# Mutating a minibinder against a bacterial VOC family protein

The target was a bacterial VOC family protein: MKPITPNLWFDGNAVEAAEFYASLFPDSRIDRIMHSPADNPSAAKGEVLIVEFTLIGQKFLGINGGPAFKFNEAVSFAIDCKDQSEVDFYWEALTADGGQASQCGWCKDRYGLSWQVVPRQLIELLYGADSDAAERGAKAMFEMTKIDIATLEAAAAAD

The starting minibinder had this sequence: SDVSDEDRQQLLAALSYVAQALASSPNPEAAQRIFLAFLKYMRKKRKKRKGGDDDDDDFFDFFAD

Backbone model:
């Protein structure tokens, strides 16, 4: 059984978006660009209609479907970050140039797609055996957009 | 890490809930309290898997105030 393939709807900028995403993640690439064989509401003949791309071994399709649909927070992709350096890298890249920060590690990029930039240290703190430390960490997290591991750890260690 | 894939997925879902409530809800404190209660539920479930009491009603108590 093959993996499920996310299909992403864009307003004319599917290749630009796919190139952006493929530049962010390891082992990621554009696989195929397919042009429209005829004029249609989504693309004129010869314009890019579909891009196939891979992000970290997961196949995606991007379609230049036009302005009829927009991304929203009902669908999101979570990035598992090993340390603050990875959090900072993805957060900056995703929120730049028309992206938007949101709460607790959520953001949306310049194409409107929602992401969660989540360090492993947050998960380990919240799931940890020390209930009081986890509660203090959670309360610190409620005040964050980008997750700051040092701030979480300081809150967890406080009295 | 001792975090199971199942527990990780459940925690990520709870994080998504509280994050969206904080971003959009006029009453974010209720969502914060629910999240904190969910963390307590996760600990009780973890202890049950390690040989604690086998009381399945704790999950439904999570939603009762």
């Amino acid at each position: 059984m093959k993996p499920i393939t996310p299909n992403l709807w864009f307003d004319g900028n599917a290749v630009e978006a796919a190139e952006f995403y493929a530049s962010l993640f390891p082992d990621s690439r554009i696989d195929r660009i397919m042009h429209s064989p005829a004029d249609n509401p989504s693309a004129a003949k010869g314009e890019v209609l579909i891009v196939e791309f891979t992000l970290i071994g997961q196949k995606f399709l991007g379609i230049n479907g036009g302005p009829a649909f927009k991304f929203n927070e009902a669908v999101s992709f979570a990035i598992d970050c090993k340390d603050q350096s990875e959090v900072d890298f993805y957060w900056e890249a995703l929120t730049a140039d028309g992206g938007q920060a949101s709460q607790c590690g959520w953001c949306k990029d310049r194409y409107g797609l929602s992401w969660q930039v989540v360090p492993r240290q947050l998960i380990e703190l919240l799931y940890g055996a020390d209930s009081d430390a986890a509660e203090r960490g959670a309360k610190a997290m409620f005040e964050m957009t980008k997750i700051d591991i040092a701030t979480l750890e300081a809150a967890a260690a406080a009295d | 890490s001792d975090v199971s894939d199942e527990d990780r997925q459940q925690l990520l879902a709870a994080l998504s809930y509280v994050a969206q409530a904080l971003a959009s809800s006029p009453n974010p404190e209720a969502a914060q309290r629910i999240f904190l209660a969910f963390l307590k539920y996760m600990r009780k479930k973890r202890k049950k898997r390690k040989g604690g009491d086998d009381d399945d009603d704790d999950f439904f108590d999570f939603f009762a105030d």

Every structure and outcome described here was predicted by a model, not measured in an experiment.

## The binder's two helices

The first round changed binder Leu15 to Ile and Leu22 to Lys, both in helix 1. Leu15 had rested against target Leu122 and Met141, and Leu22 against target Gln103 and Phe142. Introduced together, the mutations improved predicted affinity, and this variant became the running best.

Ile15 kept the Met141 contact. Lys22 kept both neighbours and added hydrogen bonds to Gln103 and the Phe142 backbone, while binder Asp7 and Arg49 lost theirs to target Tyr127. Lysine probably suited this spot because its carbon chain can pack while its amine bonds, though neither mutation was tested alone.

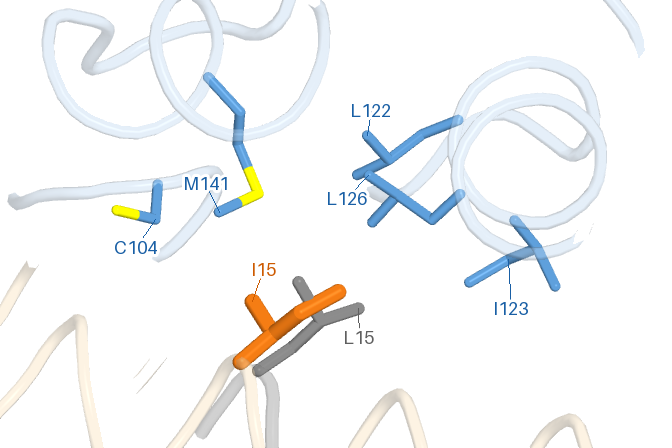
Binder Leu15 (gray) to Ile (orange), with target Cys104, Leu122, Ile123, Leu126 and Met141 in blue. Throughout, dashed lines are the polar contacts of just the one model drawn; only those that persist from model to model count as bonds in the text.

Round two changed binder Leu11 to Arg and Gln20 to Met, also in helix 1. Leu11 had touched target Ile123, Leu126 and Tyr127, and Gln20 target Glu73 and Trp106. Once both were made, the modelled interaction was severely undermined. No reliable complex emerged, perhaps because arginine brought a charge into a hydrophobic patch.

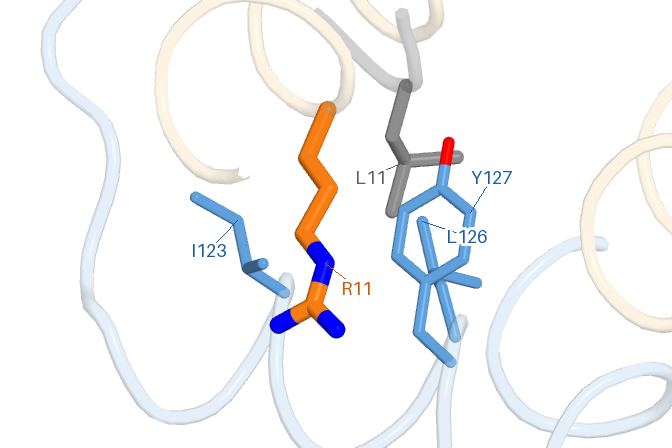
Binder Leu11 to Arg, beside target Ile123, Leu126 and Tyr127.

In helix 2, round three changed binder Phe35 to Glu and Met42 to Asp. Phe35 had lain against target Ala138 and Met141, and Met42 against target Tyr127. With these introduced, binding was predicted to weaken greatly, and the binder's placement became uncertain. Stripping water from a carboxylate is costly, and these partners probably offered little in return.

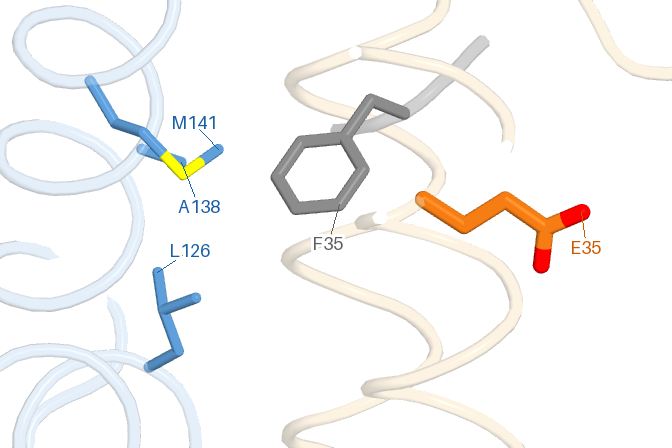
Binder Phe35 to Glu, beside target Leu126, Ala138 and Met141.

Round four changed binder Ile15 to Leu and, in helix 2, Gln32 to Lys. The old residues had touched target Met141 and Phe142, respectively. When it came to this pair, predicted binding got much worse. Both contacts survived, and only binder Ala19's contact with target Gln103 disappeared, so the contacts did not explain so large a drop.

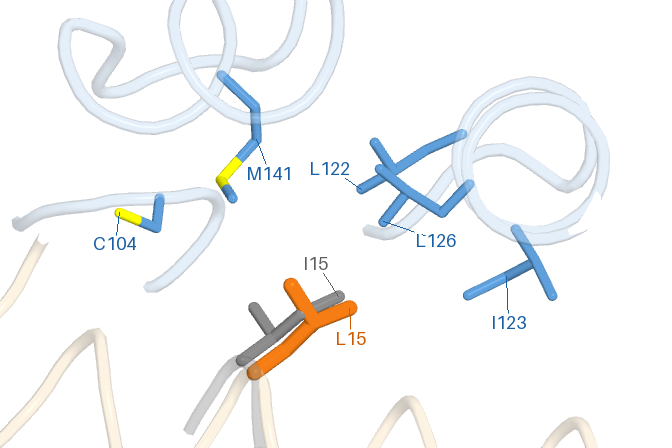
Binder Ile15 to Leu, among target Cys104, Leu122, Ile123, Leu126 and Met141.

Round five changed binder Leu11 to Trp and Ala19 to Ser. Leu11 had met target Ile123, Leu126 and Tyr127, while Ala19, further along helix 1, had met target Gln103, Cys104 and Trp106. Versus the running best, this variant was predicted to be a far weaker binder, with no dependable bound arrangement. Tryptophan may have been too bulky, or serine's hydroxyl may have lacked a partner.

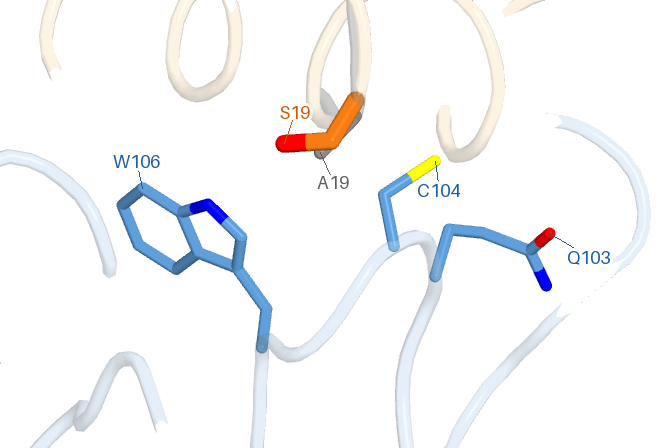
Binder Ala19 to Ser, beside target Gln103, Cys104 and Trp106.

Round six changed binder Ser16 to Pro and Ala31 to Leu. Ser16 had touched target Trp106 and hydrogen-bonded to target Gln116; Ala31, in helix 2, had no consistent target partner. Introduced into the binder, the pair badly compromised computed affinity and left the complex poorly defined. Proline lacks both the hydroxyl and a backbone NH, so it plausibly removed that bond and distorted helix 1.

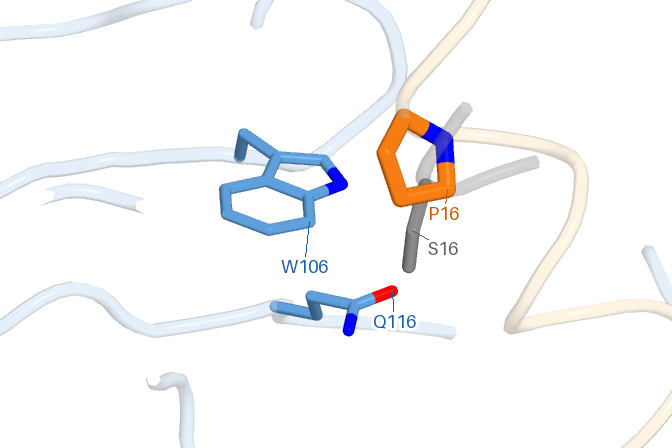
Binder Ser16 to Pro, beside target Trp106 and Gln116.

## The target's surface between Tyr127 and Phe142

Still working from the round-one design, round seven changed binder Val3 to Met and Gln32 to Leu. Val3, in the N-terminal loop, had touched target Tyr127, and Gln32 target Phe142. Once these mutations were made, the predicted interaction was strengthened, and both were carried into a new running best.

Met3 reached target Ile123 and Glu124 as well as Tyr127, and Leu32 stayed on Phe142. Binder Asp7 regained its hydrogen bond to Tyr127, and binder Ile15 picked up target Leu122 and Leu126. Methionine's reach and leucine's nonpolar surface may both have helped cover exposed hydrophobic groups.

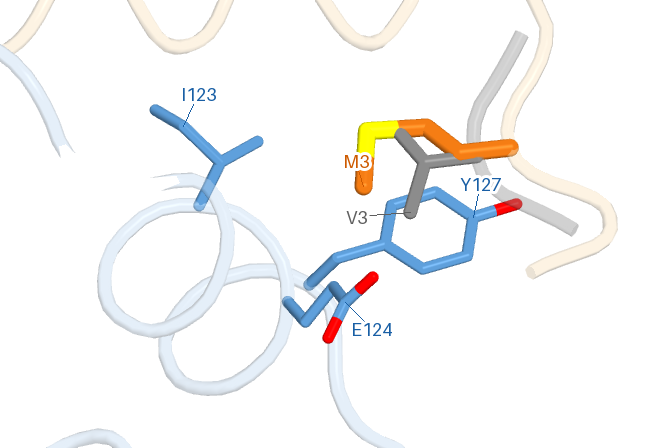
Binder Val3 to Met, beside target Ile123, Glu124 and Tyr127.

Round eight changed binder Lys22 to His and Phe35 to Tyr. Lys22 had bonded to target Gln103 and the Phe142 backbone, while Phe35 had nestled among target Leu126, Ala138 and Met141. With both introduced, binding was expected to weaken sharply, and the binder could not be placed reliably. Histidine may have fallen short of lysine's partners, or tyrosine may have buried an unpaired hydroxyl.

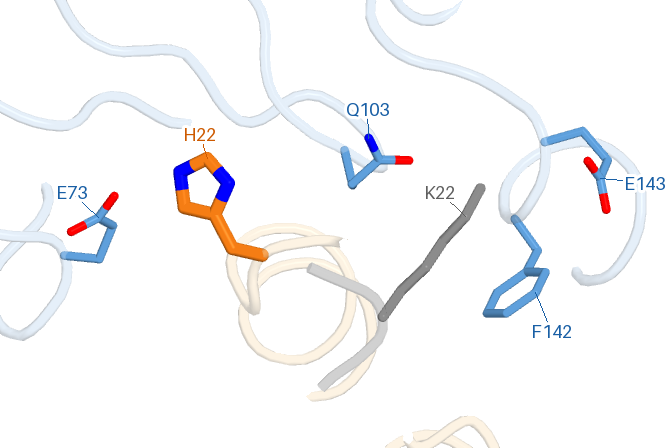
Binder Lys22 to His, overlaid on the earlier design's pose, with target Glu73, Gln103, Phe142 and Glu143.

Round nine changed binder Ile15 to Ala and Leu39 to Arg. Ile15 had contacted target Leu122, Leu126 and Met141, and Leu39 had met the same Leu126 from helix 2. For this pair, modelled binding got far worse, with no trustworthy structure to inspect. Alanine could have left a cavity, and arginine could have put charge against a nonpolar surface.

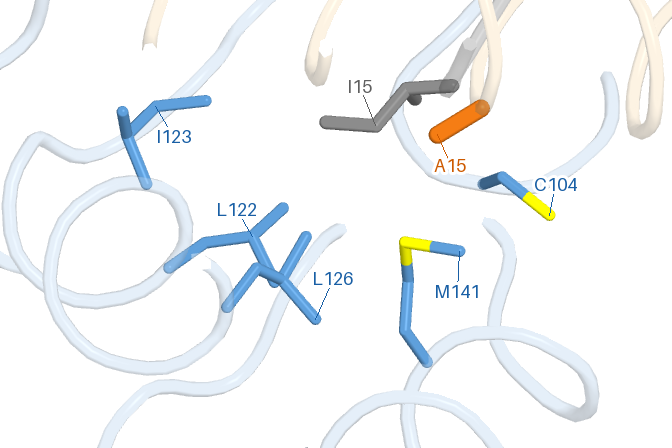
Binder Ile15 to Ala, overlaid on the earlier design's pose, with target Cys104, Leu122, Ile123, Leu126 and Met141.

Round ten changed binder Leu11 to Pro and Ala19 to Met. Leu11 had leaned on target Ile123 and Tyr127, and Ala19 on target Gln103, Cys104 and Trp106. Against the running best, the variant was predicted to bind far more weakly, and its position was unresolved. Proline may have disrupted helix 1, and methionine may have crowded a close approach.

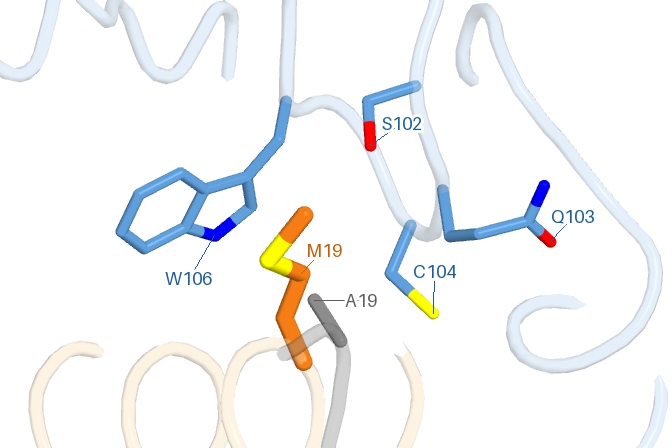
Binder Ala19 to Met, beside target Ser102, Gln103, Cys104 and Trp106.

Round eleven changed binder Met3 to Val and Arg46 to Lys. Met3 had covered target Ile123, Glu124 and Tyr127; Arg46, in helix 2, had touched that tyrosine and hydrogen-bonded to its backbone. Together, the mutations gave a lower predicted affinity.

Val3 no longer reached Glu124, and Lys46 touched Tyr127 without the hydrogen bond. Binder Arg43 also lost its bond to target Ser131, although binder Met42 gained contact with Tyr127. Both swaps were conservative, yet the shorter side chains probably gave up useful reach.

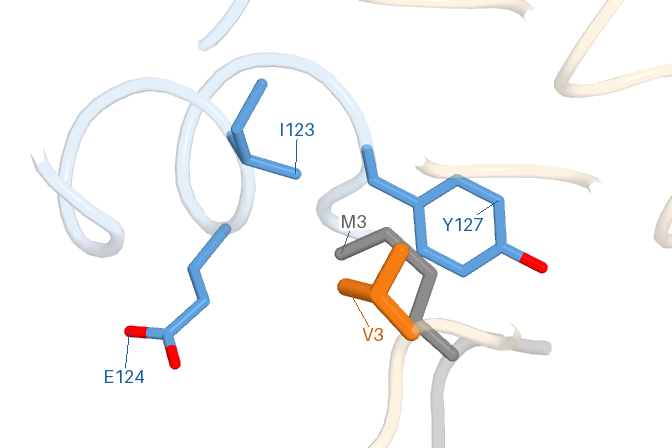
Binder Met3 to Val, beside target Ile123, Glu124 and Tyr127.

## The target's strands and the rim of the interface

Round twelve changed binder Asp7 to Trp and Ala19 to Trp. Asp7, early in helix 1, had hydrogen-bonded to target Tyr127, and Ala19 had faced target Gln103, Cys104 and Trp106. Once both were made, the computed interaction was greatly weakened, leaving no convincing complex. Ser, Met and Trp at position 19 had now all accompanied large losses, suggesting a tight space, although each came with a second mutation.

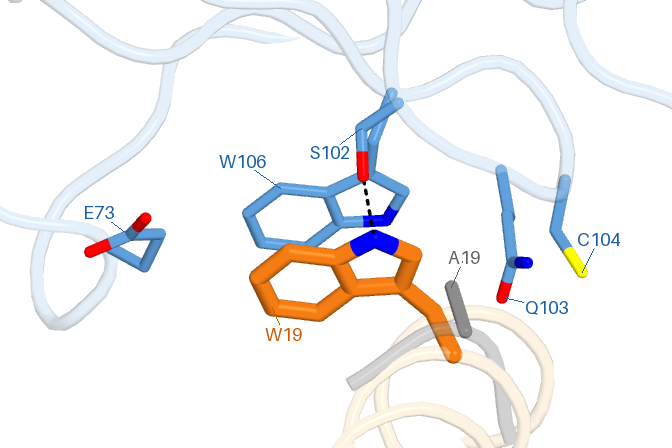
Binder Ala19 to Trp, beside target Glu73, Ser102, Gln103, Cys104 and Trp106.

Round thirteen changed binder Met3 to Ser and Leu32 to Ala. Met3 had spanned target Ile123, Glu124 and Tyr127, and Leu32 had rested on target Phe142. With these introduced, binding was predicted to fall steeply, and no clear binding mode remained. The smaller side chains probably surrendered hydrophobic cover at both ends of the interface.

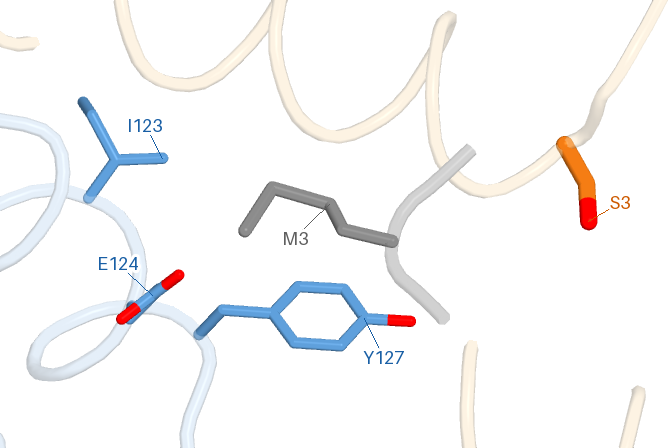
Binder Met3 to Ser, overlaid on the earlier design's pose, with target Ile123, Glu124 and Tyr127.

Round fourteen changed binder Ser16 to Tyr and Lys22 to Tyr. Ser16 had engaged target Trp106 and Gln116, and Lys22 target Gln103 and Phe142. As for this pair, predicted binding got much worse, and the bound geometry was unreliable. Large, rigid rings may have been unable to reproduce the hydrogen bonds of a small serine and a flexible lysine.

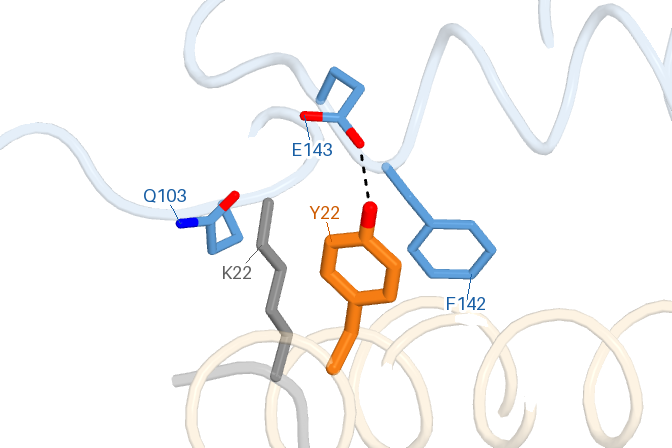
Binder Lys22 to Tyr, beside target Gln103, Phe142 and Glu143.

Round fifteen changed binder Met3 to Thr and Gln20 to Ile. Met3 had touched target Ile123, Glu124 and Tyr127, and Gln20 target Glu73 and Trp106. Versus the running best, this was expected to be a much weaker binder.

Thr3 kept only Tyr127, whereas Ile20 kept both partners. Binder Met42 again met Tyr127, and binder Arg43 lost its bond to target Ser131. Reduced cover at position 3 may have contributed, as may a branched, nonpolar isoleucine beside the charged Glu73.

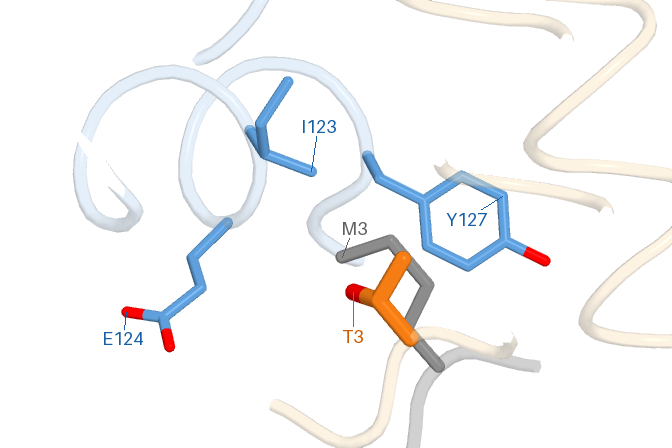
Binder Met3 to Thr, beside target Ile123, Glu124 and Tyr127.

## Around the target's Ile123, Leu126 and Tyr127

Round sixteen changed binder Leu39 to Phe and Arg46 to Gln. Leu39 had contacted target Leu126, and Arg46 had bonded to the backbone of target Tyr127. Introduced into the binder, these mutations severely reduced modelled affinity and left its placement in doubt. Phenylalanine may have overfilled the space, or glutamine may have been too short to bond.

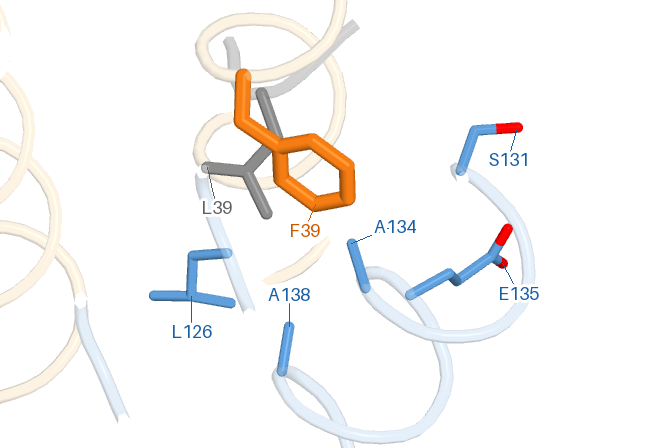
Binder Leu39 to Phe, beside target Leu126, Ser131, Ala134, Glu135 and Ala138.

Round seventeen changed binder Asp7 to Glu and Pro26 to Asn. Asp7 had touched and hydrogen-bonded to target Tyr127; Pro26, in the loop between the helices, had no lasting target contact. Once both were made, the predicted interaction was strengthened, and this variant replaced the round-seven design as the running best.

Glu7 kept the same interactions, and Asn26 still lacked a steady partner. Nearby, binder Lys22 gained a salt bridge to target Glu143, and binder Pro28 and Glu29 settled against target Phe142. Removing proline may have let the loop adjust, but its effect could not be separated from that of Glu7.

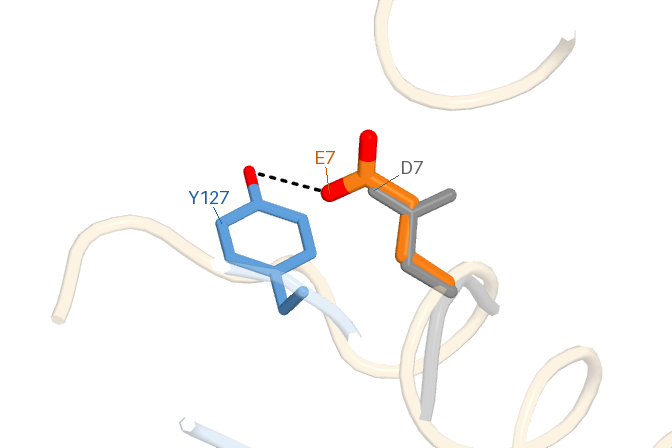
Binder Asp7 to Glu, beside target Tyr127.

Round eighteen changed binder Leu12 to Ala and Arg49 to Glu. Leu12, in helix 1, had pressed against target Val118 and Ile123, while Arg49, in helix 2, had only grazed target Tyr127. With these introduced, binding was predicted to weaken, so neither was kept.

Ala12 merely brushed target Gln116, and Glu49 had no regular partner. Binder Asp2 lost a hydrogen bond to Tyr127, although binder Leu11 gained contact with target Leu126. Lost hydrophobic packing at position 12 was a plausible cause.

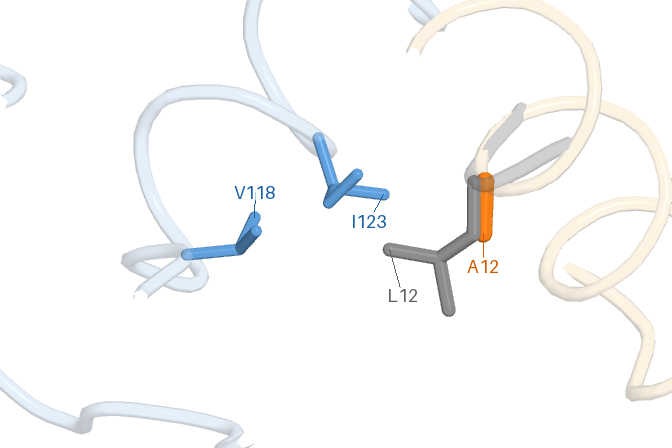
Binder Leu12 to Ala, beside target Val118 and Ile123.

## The whole interface

The best design overall came from round seventeen and carried Val3 to Met, Asp7 to Glu, Leu15 to Ile, Leu22 to Lys, Pro26 to Asn and Gln32 to Leu. It was predicted to bind far better than the start, with a confidently modelled interface.

Its sequence was: SDMSDEERQQLLAAISYVAQAKASSNNPEAALRIFLAFLKYMRKKRKKRKGGDDDDDDFFDFFAD

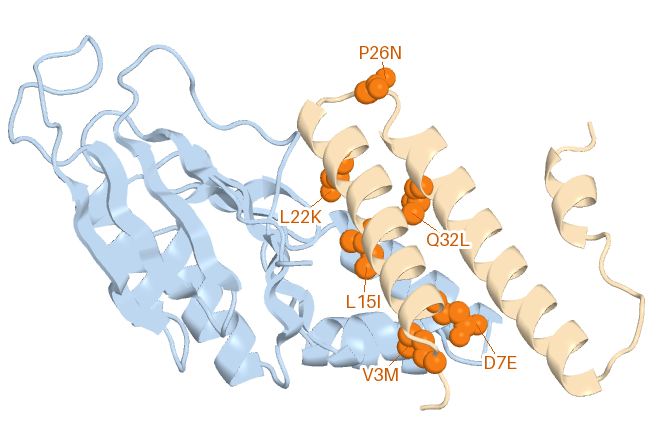
The final complex, with the target pale blue, the binder pale orange and side chains that differ from the start as orange spheres.

Because mutations always came in pairs, preferences at single positions remained inferences. The predictions favored a hydrophobic core of binder Leu11, Leu12, Ile15, Phe35 and Leu39 against target Val118, Leu122, Ile123, Leu126, Ala138 and Met141. Facing target Trp106, they favored small residues at binder positions 16 and 19, with polar glutamine at 20.

Around target Tyr127, they favored a long nonpolar side chain at binder position 3 and hydrogen-bonding residues such as Glu7 and Arg46. Around target Phe142, they favored binder Leu32 together with Lys22, which could pack, hydrogen-bond and pair with target Glu143.

The changes to avoid, by these predictions, were charges or cavities in the core, extra bulk at close approaches, prolines within helix 1, and shorter side chains where the rim depended on reach.